# Minibinder edits against bacterial ribose 5-phosphate isomerase B

The binder covered a patch of bacterial ribose 5-phosphate isomerase B made of a strand, the loop after it and parts of two helices. On this surface, a phenylalanine and other nonpolar side chains lay among aspartates and arginines. All structures and binding effects here were computed, and none was tested by experiment.

Target sequence: MKIAIAADHAAFDMKNELVAFLRESGNQVDDLGPFSADRVDYPDFAARACARVADKSVHRVVLVCGSGIGMAMSANKISGCRAVVAHNSWEAEMARRHNDANVICFGSRSMGIDVVKQSLAVFIATEFDGGRHTGRVAKMSKLDGSAISDVPGE

Starting binder, 70 residues: MTFEEAKKELVKKGKGVTPEQADTFVKKMDELKKSGKLEEEKAKVYKEVGLNSQASQNAGLDVEEKVFKQ

Predicted starting complex, target first:
């Protein structure tokens, strides 16, 4: 699977561990930084990574900061992104199955690496269920200002 | 974008990126692309060249997208 990943400085080490984990699992990973632990502003990194799933050049985006919260808030401002902060594999699964989430966020200070790896593996492997969820996802997508374009698939 | 344009953009946007750093970055990234190791090894290039600030990394990622990723 094609995956873009970014973090802030608080999550620099966790990002590097997740890059290795995803590549060992056979994924193509575009590491969008940061490439040092120096202080950065996470919204800029969220925007760059999320543009990749919004334009469909990658299938999933992984974002990591201290809590994952700011990354998710930033990602959800970008049209075409559906971001979740997943605290366990059940939330990662449901976000995929029910919400067609294409961005997953983790917190380096709030979450253990083993739980994060387990949740990430489930997020990558789980398909959207479709059915009754499709119309709900479409309504959610309209809230970001895309209501002017009512044509699905544009 | 040419390599010369990429070097100028790095210096202009990178806030403290020297012409020598820009030259080294572009050369190392070109080598990694030609060897098929760009995605696996690019993080080392940022570290080795010393592009540690957000501005310099953003400039590097812009150059990467415009020159080395098609």
């Amino acid at each position: 699977m094609k995956i873009a990943i970014a973090a802030d400085h608080a999550a620099f080490d966790m990002k590097n561990e997740l890059v290795a984990f995803l590549r060992e699992s056979g994924n193509q990973v575009d590491d969008l930084g940061p490439f040092s632990a120096d202080r950065v502003d996470y919204p800029d990194f969220a925007a760059r990574a999320c543009a990749r799933v919004a334009d469909k050049s990658v299938h999933r985006v992984v974002l990591v900061c201290g809590s994952g919260i700011g990354m998710a808030m930033s990602a959800n401002k970008i049209s075409g992104c559906r971001a979740v902060v997943a605290h366990n594999s059940w939330e990662a699964e449901m976000a995929r199955r029910h919400n067609d989430a294409n961005v997953i966020c983790f917190g380096s200070r709030s979450m253990g690496i083993d739980v994060v790896k387990q949740s990430l593996a489930v997020f990558i492997a789980t398909e959207f269920d479709g059915g009754r969820h499709t119309g709900r996802v479409a309504k959610m997508s309209k809230l970001d200002g895309s209501a002017i374009s009512d044509v699905p698939g544009e | 974008m040419t390599f010369e344009e990429a070097k100028k953009e790095l210096v202009k946007k990178g806030k403290g990126v020297t012409p020598e750093q820009a030259d080294t970055f572009v050369k190392k990234m070109d080598e990694l692309k030609k060897s098929g190791k760009l995605e696996e090894e690019k993080a080392k290039v940022y570290k080795e060249v010393g592009l540690n600030s957000q501005a310099s990394q953003n400039a590097g990622l812009d150059v990467e997208e415009k020159v080395f990723k098609q």

Binder helices 3 and 4 supplied most of the interface. The binder's Lys42, Ala43, Tyr46, Gln57 and Leu61 surrounded target Phe35, while salt bridges formed with target Asp30 and Arg48. Each mutant was made from the best design so far and compared with it.

Mutant 1. Relative to the starting design, E39N seemed in the model to favor complex formation, and it was kept. This helix 3 residue retained its backbone hydrogen bond to target Arg23 but no longer placed a negative charge near target Asp30, which probably relieved repulsion.

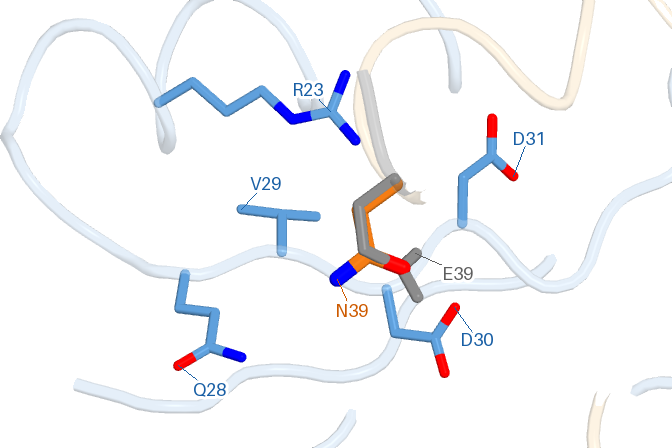
E39N with target Arg23, Gln28, Val29, Asp30 and Asp31, showing the old side chain in gray, the new one in orange and target residues in blue. Throughout, dashed lines are the polar contacts of just the one model drawn; the text counts only contacts that most of the models share.

Mutant 2. L61V was predicted to reduce affinity greatly. On binder helix 4, leucine had rested against target Leu32, Phe35 and Arg48. Valine gave no reliable binding pose, perhaps because it was too short to span that patch.

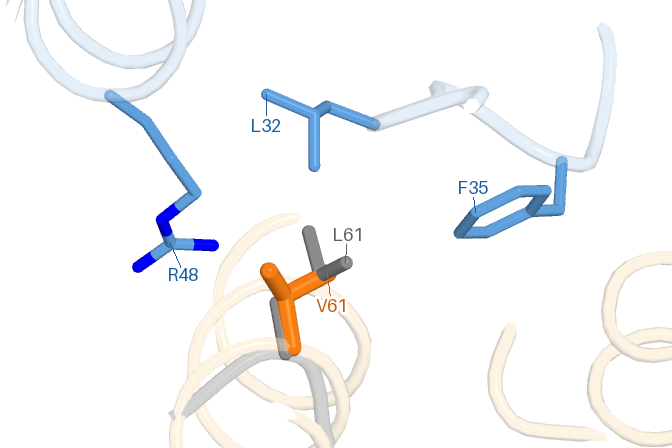
L61V with target Leu32, Phe35 and Arg48.

Mutant 3. Predicted binding after N39L/K42N: much reduced. On helix 3, binder Leu39 added packing against target Gln28 and Asp30, but binder Asn42 lost lysine's salt bridge to target Asp30 and its hydrogen bond to the Asp31 backbone. Losing lysine was a plausible cause, though the edits were not separated.

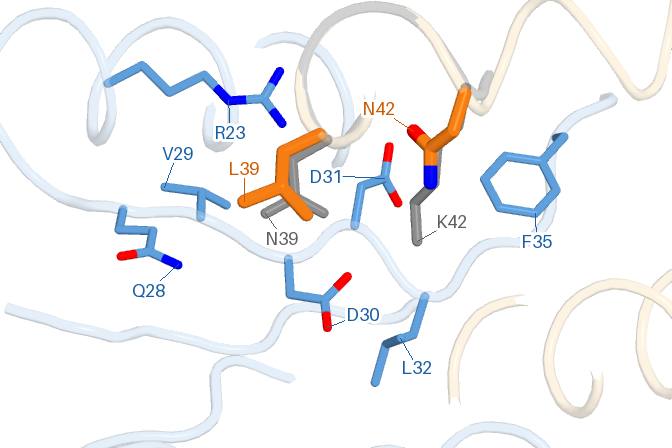
N39L/K42N with target Arg23, Gln28, Asp30, Asp31 and neighbors.

Mutant 4. The Q54M mutant was expected to bind far less strongly. Glutamine on binder helix 4 had packed against target Val40, Asp41 and Phe45 and hydrogen-bonded to Asp44 and the Asp41 backbone. Methionine lacks the amide for those bonds, which may explain why no dependable complex emerged.

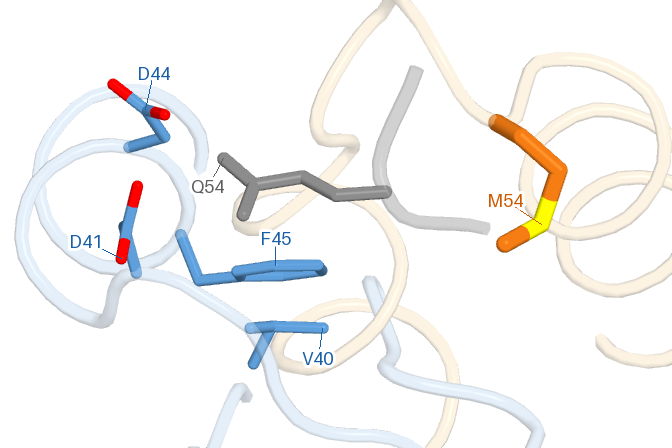
Q54M laid onto the earlier design's pose, with target Val40, Asp41, Asp44 and Phe45.

Mutant 5. E40S versus the best design so far: the mutant was computed to bind more weakly. Both side chains at this helix 3 position only grazed target Arg23. Binder Gln57 lost its packing against target Pro34, but the contacts offered no clear explanation.

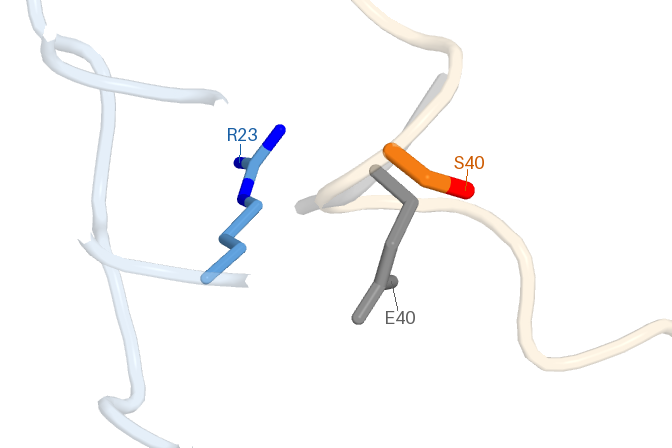
E40S with target Arg23.

Mutant 6. Relative to the best design so far, L61P seemed in the model to strongly disfavor complex formation. The binder could not be placed with confidence. Proline probably distorted helix 4, besides removing leucine's fit against target Leu32, Phe35 and Arg48.

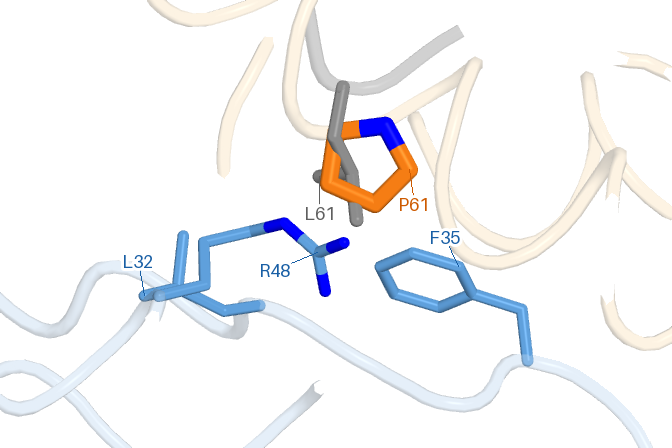
L61P with target Leu32, Phe35 and Arg48.

Mutant 7. Y46R was predicted to reduce affinity sharply. Tyrosine on binder helix 3 had lain against target Phe35, whereas arginine left the pose uncertain. A flexible, charged side chain was presumably a poor substitute for the ring.

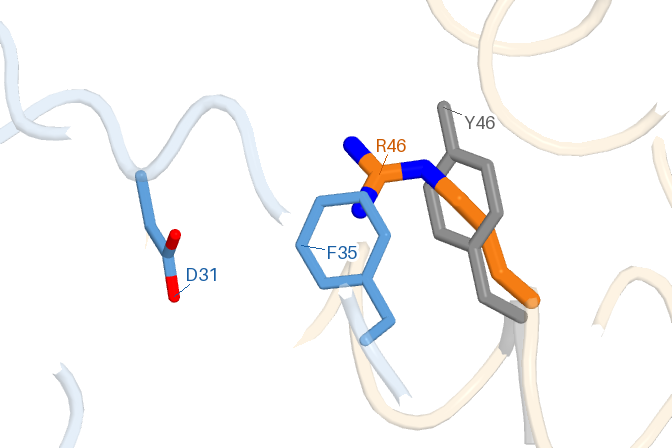
Y46R laid onto the earlier design's pose, with target Asp31 and Phe35.

Mutant 8. Modeled binding after Y46M: much reduced. Methionine still touched target Phe35, while binder Lys42 lost packing against target Asp31 and binder Asn39 gained some against target Asp30. Nonpolar contact alone was apparently insufficient, suggesting that tyrosine's aromatic shape mattered.

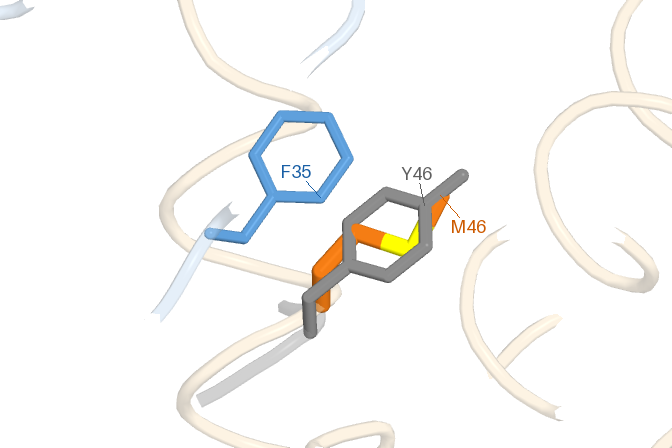
Y46M with target Phe35.

Mutant 9. The L61Y mutant was expected to bind far less strongly. Tyrosine kept contact with target Leu32 and Arg48 and hydrogen-bonded to Arg52, but left Phe35. Binder Asn58 and Glu65 also lost their bonds to target Arg48, so the larger ring may have displaced its neighbors.

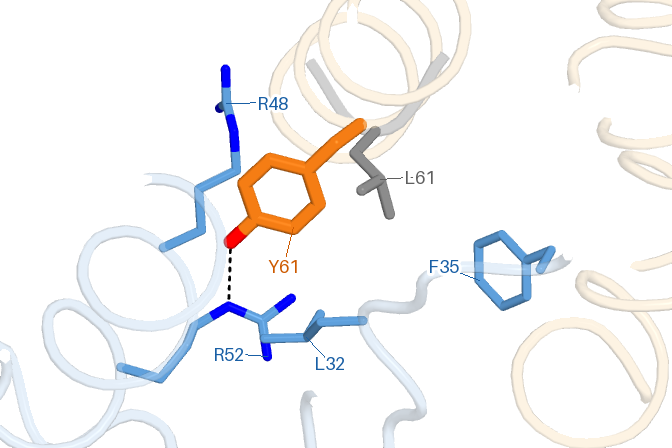
L61Y with target Leu32, Phe35, Arg48 and Arg52.

Mutant 10. Q54V versus the best design so far: predicted binding was far weaker. No trustworthy pose was found. Valine's short, nonpolar side chain presumably could not replace glutamine's hydrogen bonds to target Asp41 and Asp44.

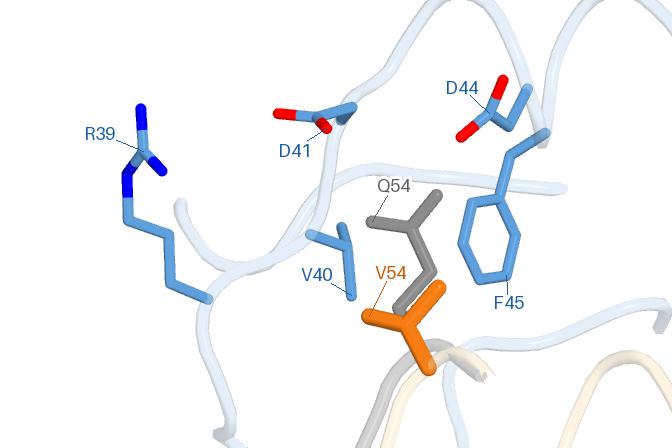
Q54V with target Arg39, Val40, Asp41, Asp44 and Phe45.

Mutant 11. Relative to the best design so far, N58Q seemed in the model to favor complex formation, and it was carried forward with E39N. This helix 4 residue kept its backbone hydrogen bond with target Arg48 and gained a side-chain bond to it, probably through glutamine's longer reach. Binder Gln54 meanwhile stopped packing against target Asp41.

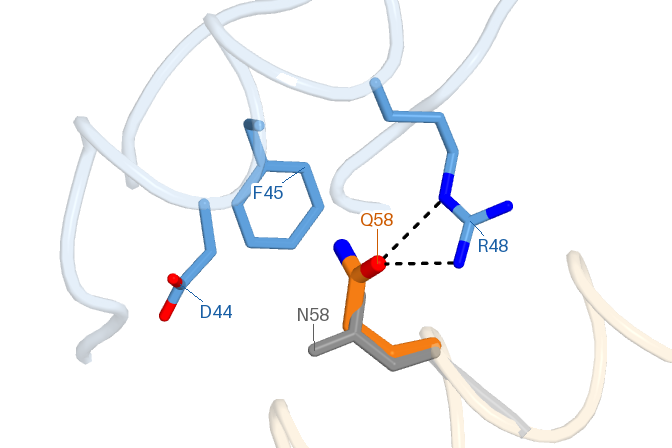
N58Q with target Asp44, Phe45 and Arg48.

Mutant 12. Q54E/L61Y was predicted to reduce affinity greatly. These helix 4 edits yielded no reliable complex. Glutamate may have been repelled by target Asp41 and Asp44, glutamine's former partners, but L61Y had been damaging alone, so the share due to Q54E was unknown.

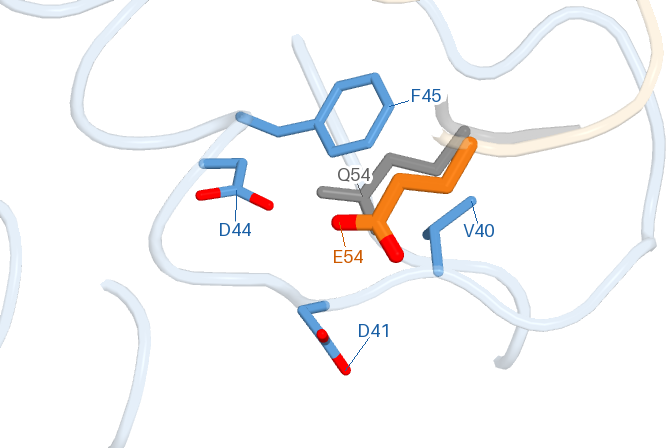
Q54E with target Val40, Asp41, Asp44 and Phe45.

Mutant 13. Predicted binding after Q54N: about unchanged, so the binder kept Gln54. Asparagine lost contact with target Phe45, and nearby contacts shifted, but the hydrogen bonds to target Asp44 and the Asp41 backbone survived. The amide appeared to matter more than chain length.

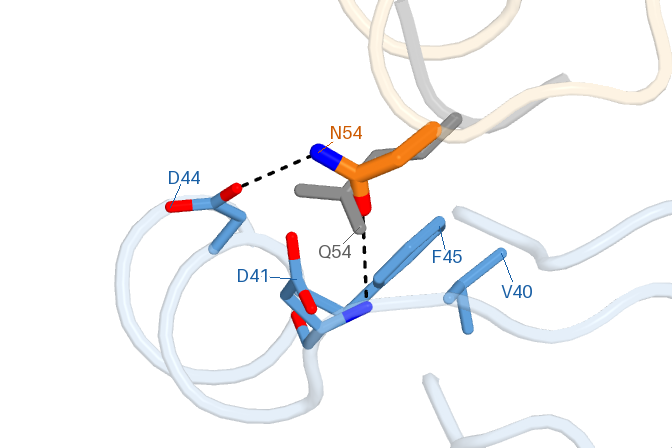
Q54N with target Val40, Asp41, Asp44 and Phe45.

Mutant 14. The K42F/E65F mutant was expected to bind far less strongly. Binder Lys42 had formed a salt bridge with target Asp30, as had binder Glu65, on helix 4, with target Arg48. Phenylalanine could supply neither, and the pose became uncertain. Either edit could have been responsible.

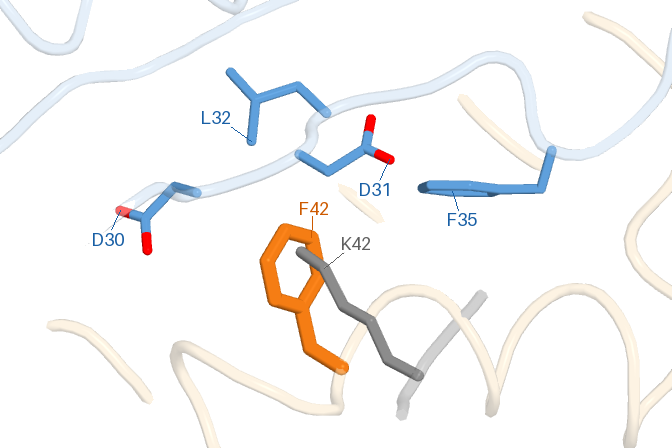
K42F with target Asp30, Asp31, Leu32 and Phe35.

Mutant 15. N52Q/L61F versus the best design so far: computed binding was far weaker. Binder loop residue 52 kept its backbone hydrogen bond to target Ser36 but lost its packing there, and binder Gln54 lost packing against target Asp44. Phenylalanine retained leucine's partners, so the contacts did not readily explain so large a drop or single out either edit.

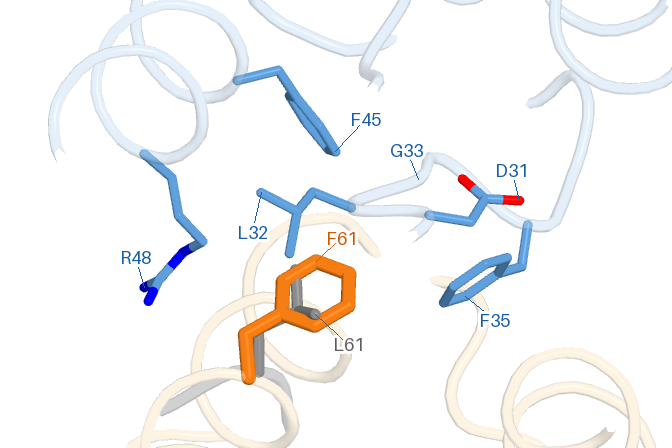
L61F with target Leu32, Phe35, Phe45, Arg48 and neighbors.

Mutant 16. Relative to the best design so far, Q54S seemed in the model to strongly disfavor complex formation. Serine touched only target Val40. Although polar, it was probably too short to make the amide's hydrogen bonds to target Asp41 and Asp44.

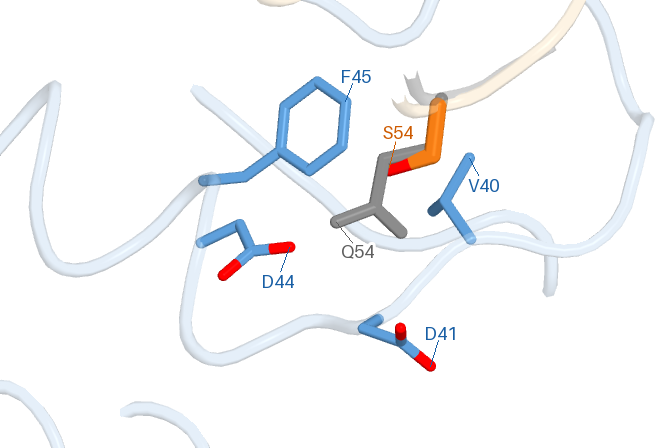
Q54S with target Val40, Asp41, Asp44 and Phe45.

Mutant 17. F3K/Q57N was predicted to enhance affinity, and both edits were kept. Binder position 3, on helix 1, had no persistent target contact before or after. On helix 4, binder Asn57 still packed against target Phe35 and bonded to its backbone, but lacked glutamine's contact with Pro34. This did not explain the gain, and neither edit could be credited alone.

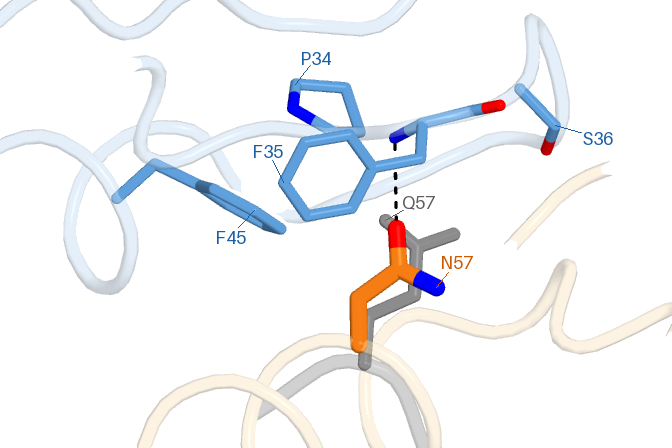
Q57N with target Pro34, Phe35, Ser36 and Phe45.

Mutant 18. Modeled binding after N39R/E64D: reduced. Binder Arg39 added packing along target Gln28, Val29 and Asp30. Binder position 64, on helix 4, remained a negative charge near target Asp30, and binder Lys69 lost its salt bridge to that aspartate, a possible reason for the decline.

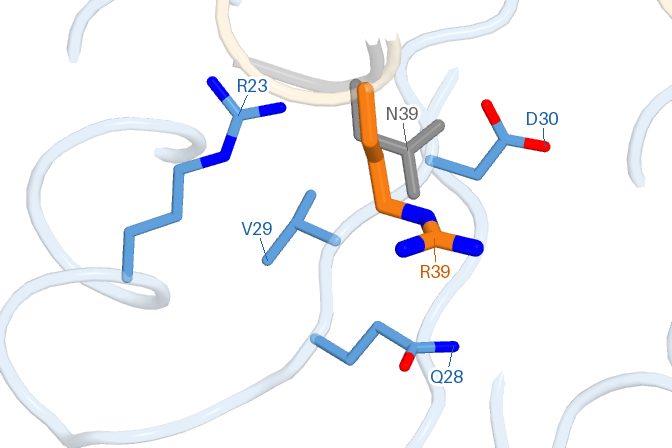
N39R with target Arg23, Gln28, Val29 and Asp30.

Mutant 19. The N39R mutant was expected to bind about as strongly, so the binder kept Asn39. Arginine preserved the backbone hydrogen bond to target Arg23, and its extra packing on the target strand brought no evident benefit. Binder Lys69 kept its salt bridge this time, pointing to E64D as the liability in the previous mutant.

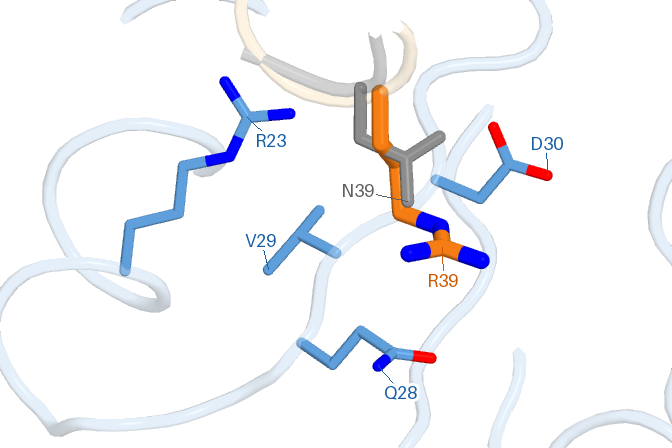
N39R with target Arg23, Gln28, Val29 and Asp30.

The best design overall was mutant 17, carrying F3K/E39N/Q57N/N58Q, and its predicted binding was far better than that of the starting design.

Final sequence: MTKEEAKKELVKKGKGVTPEQADTFVKKMDELKKSGKLNEEKAKVYKEVGLNSQASNQAGLDVEEKVFKQ

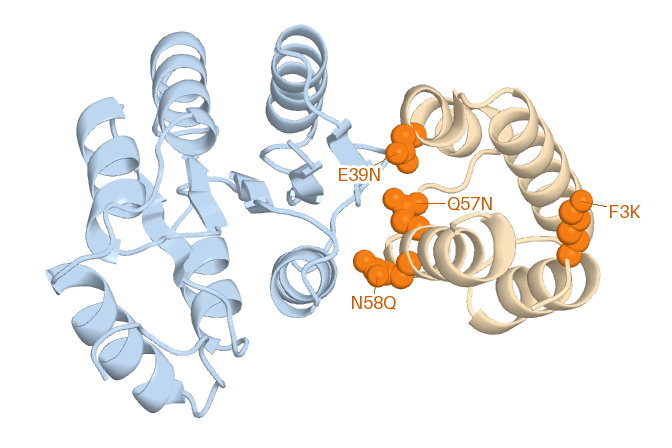
The final complex, with the target in pale blue, the binder in pale orange and the side chains changed from the start as orange spheres.

Against this target, the predictions favored a close fit around target Phe35, provided by binder Ala43, the aromatic Tyr46, Asn57 and the aliphatic Leu61. They also favored an amide, glutamine or asparagine, at binder position 54 to hydrogen-bond with target Asp44 and the Asp41 backbone. Complementary polar groups surrounded these contacts: binder Lys42 and Lys69 paired with target Asp30, and binder Gln58, Asp62 and Glu65 engaged target Arg48. At binder position 39, asparagine and arginine served about equally.

The predictions argued against glutamate at binder position 39, serine at 40, arginine or methionine at 46, nonpolar or very short side chains at 54, and valine, proline or tyrosine at 61. Replacing binder Lys42 or shortening Glu64 also looked unfavorable, although both were tried only alongside other edits.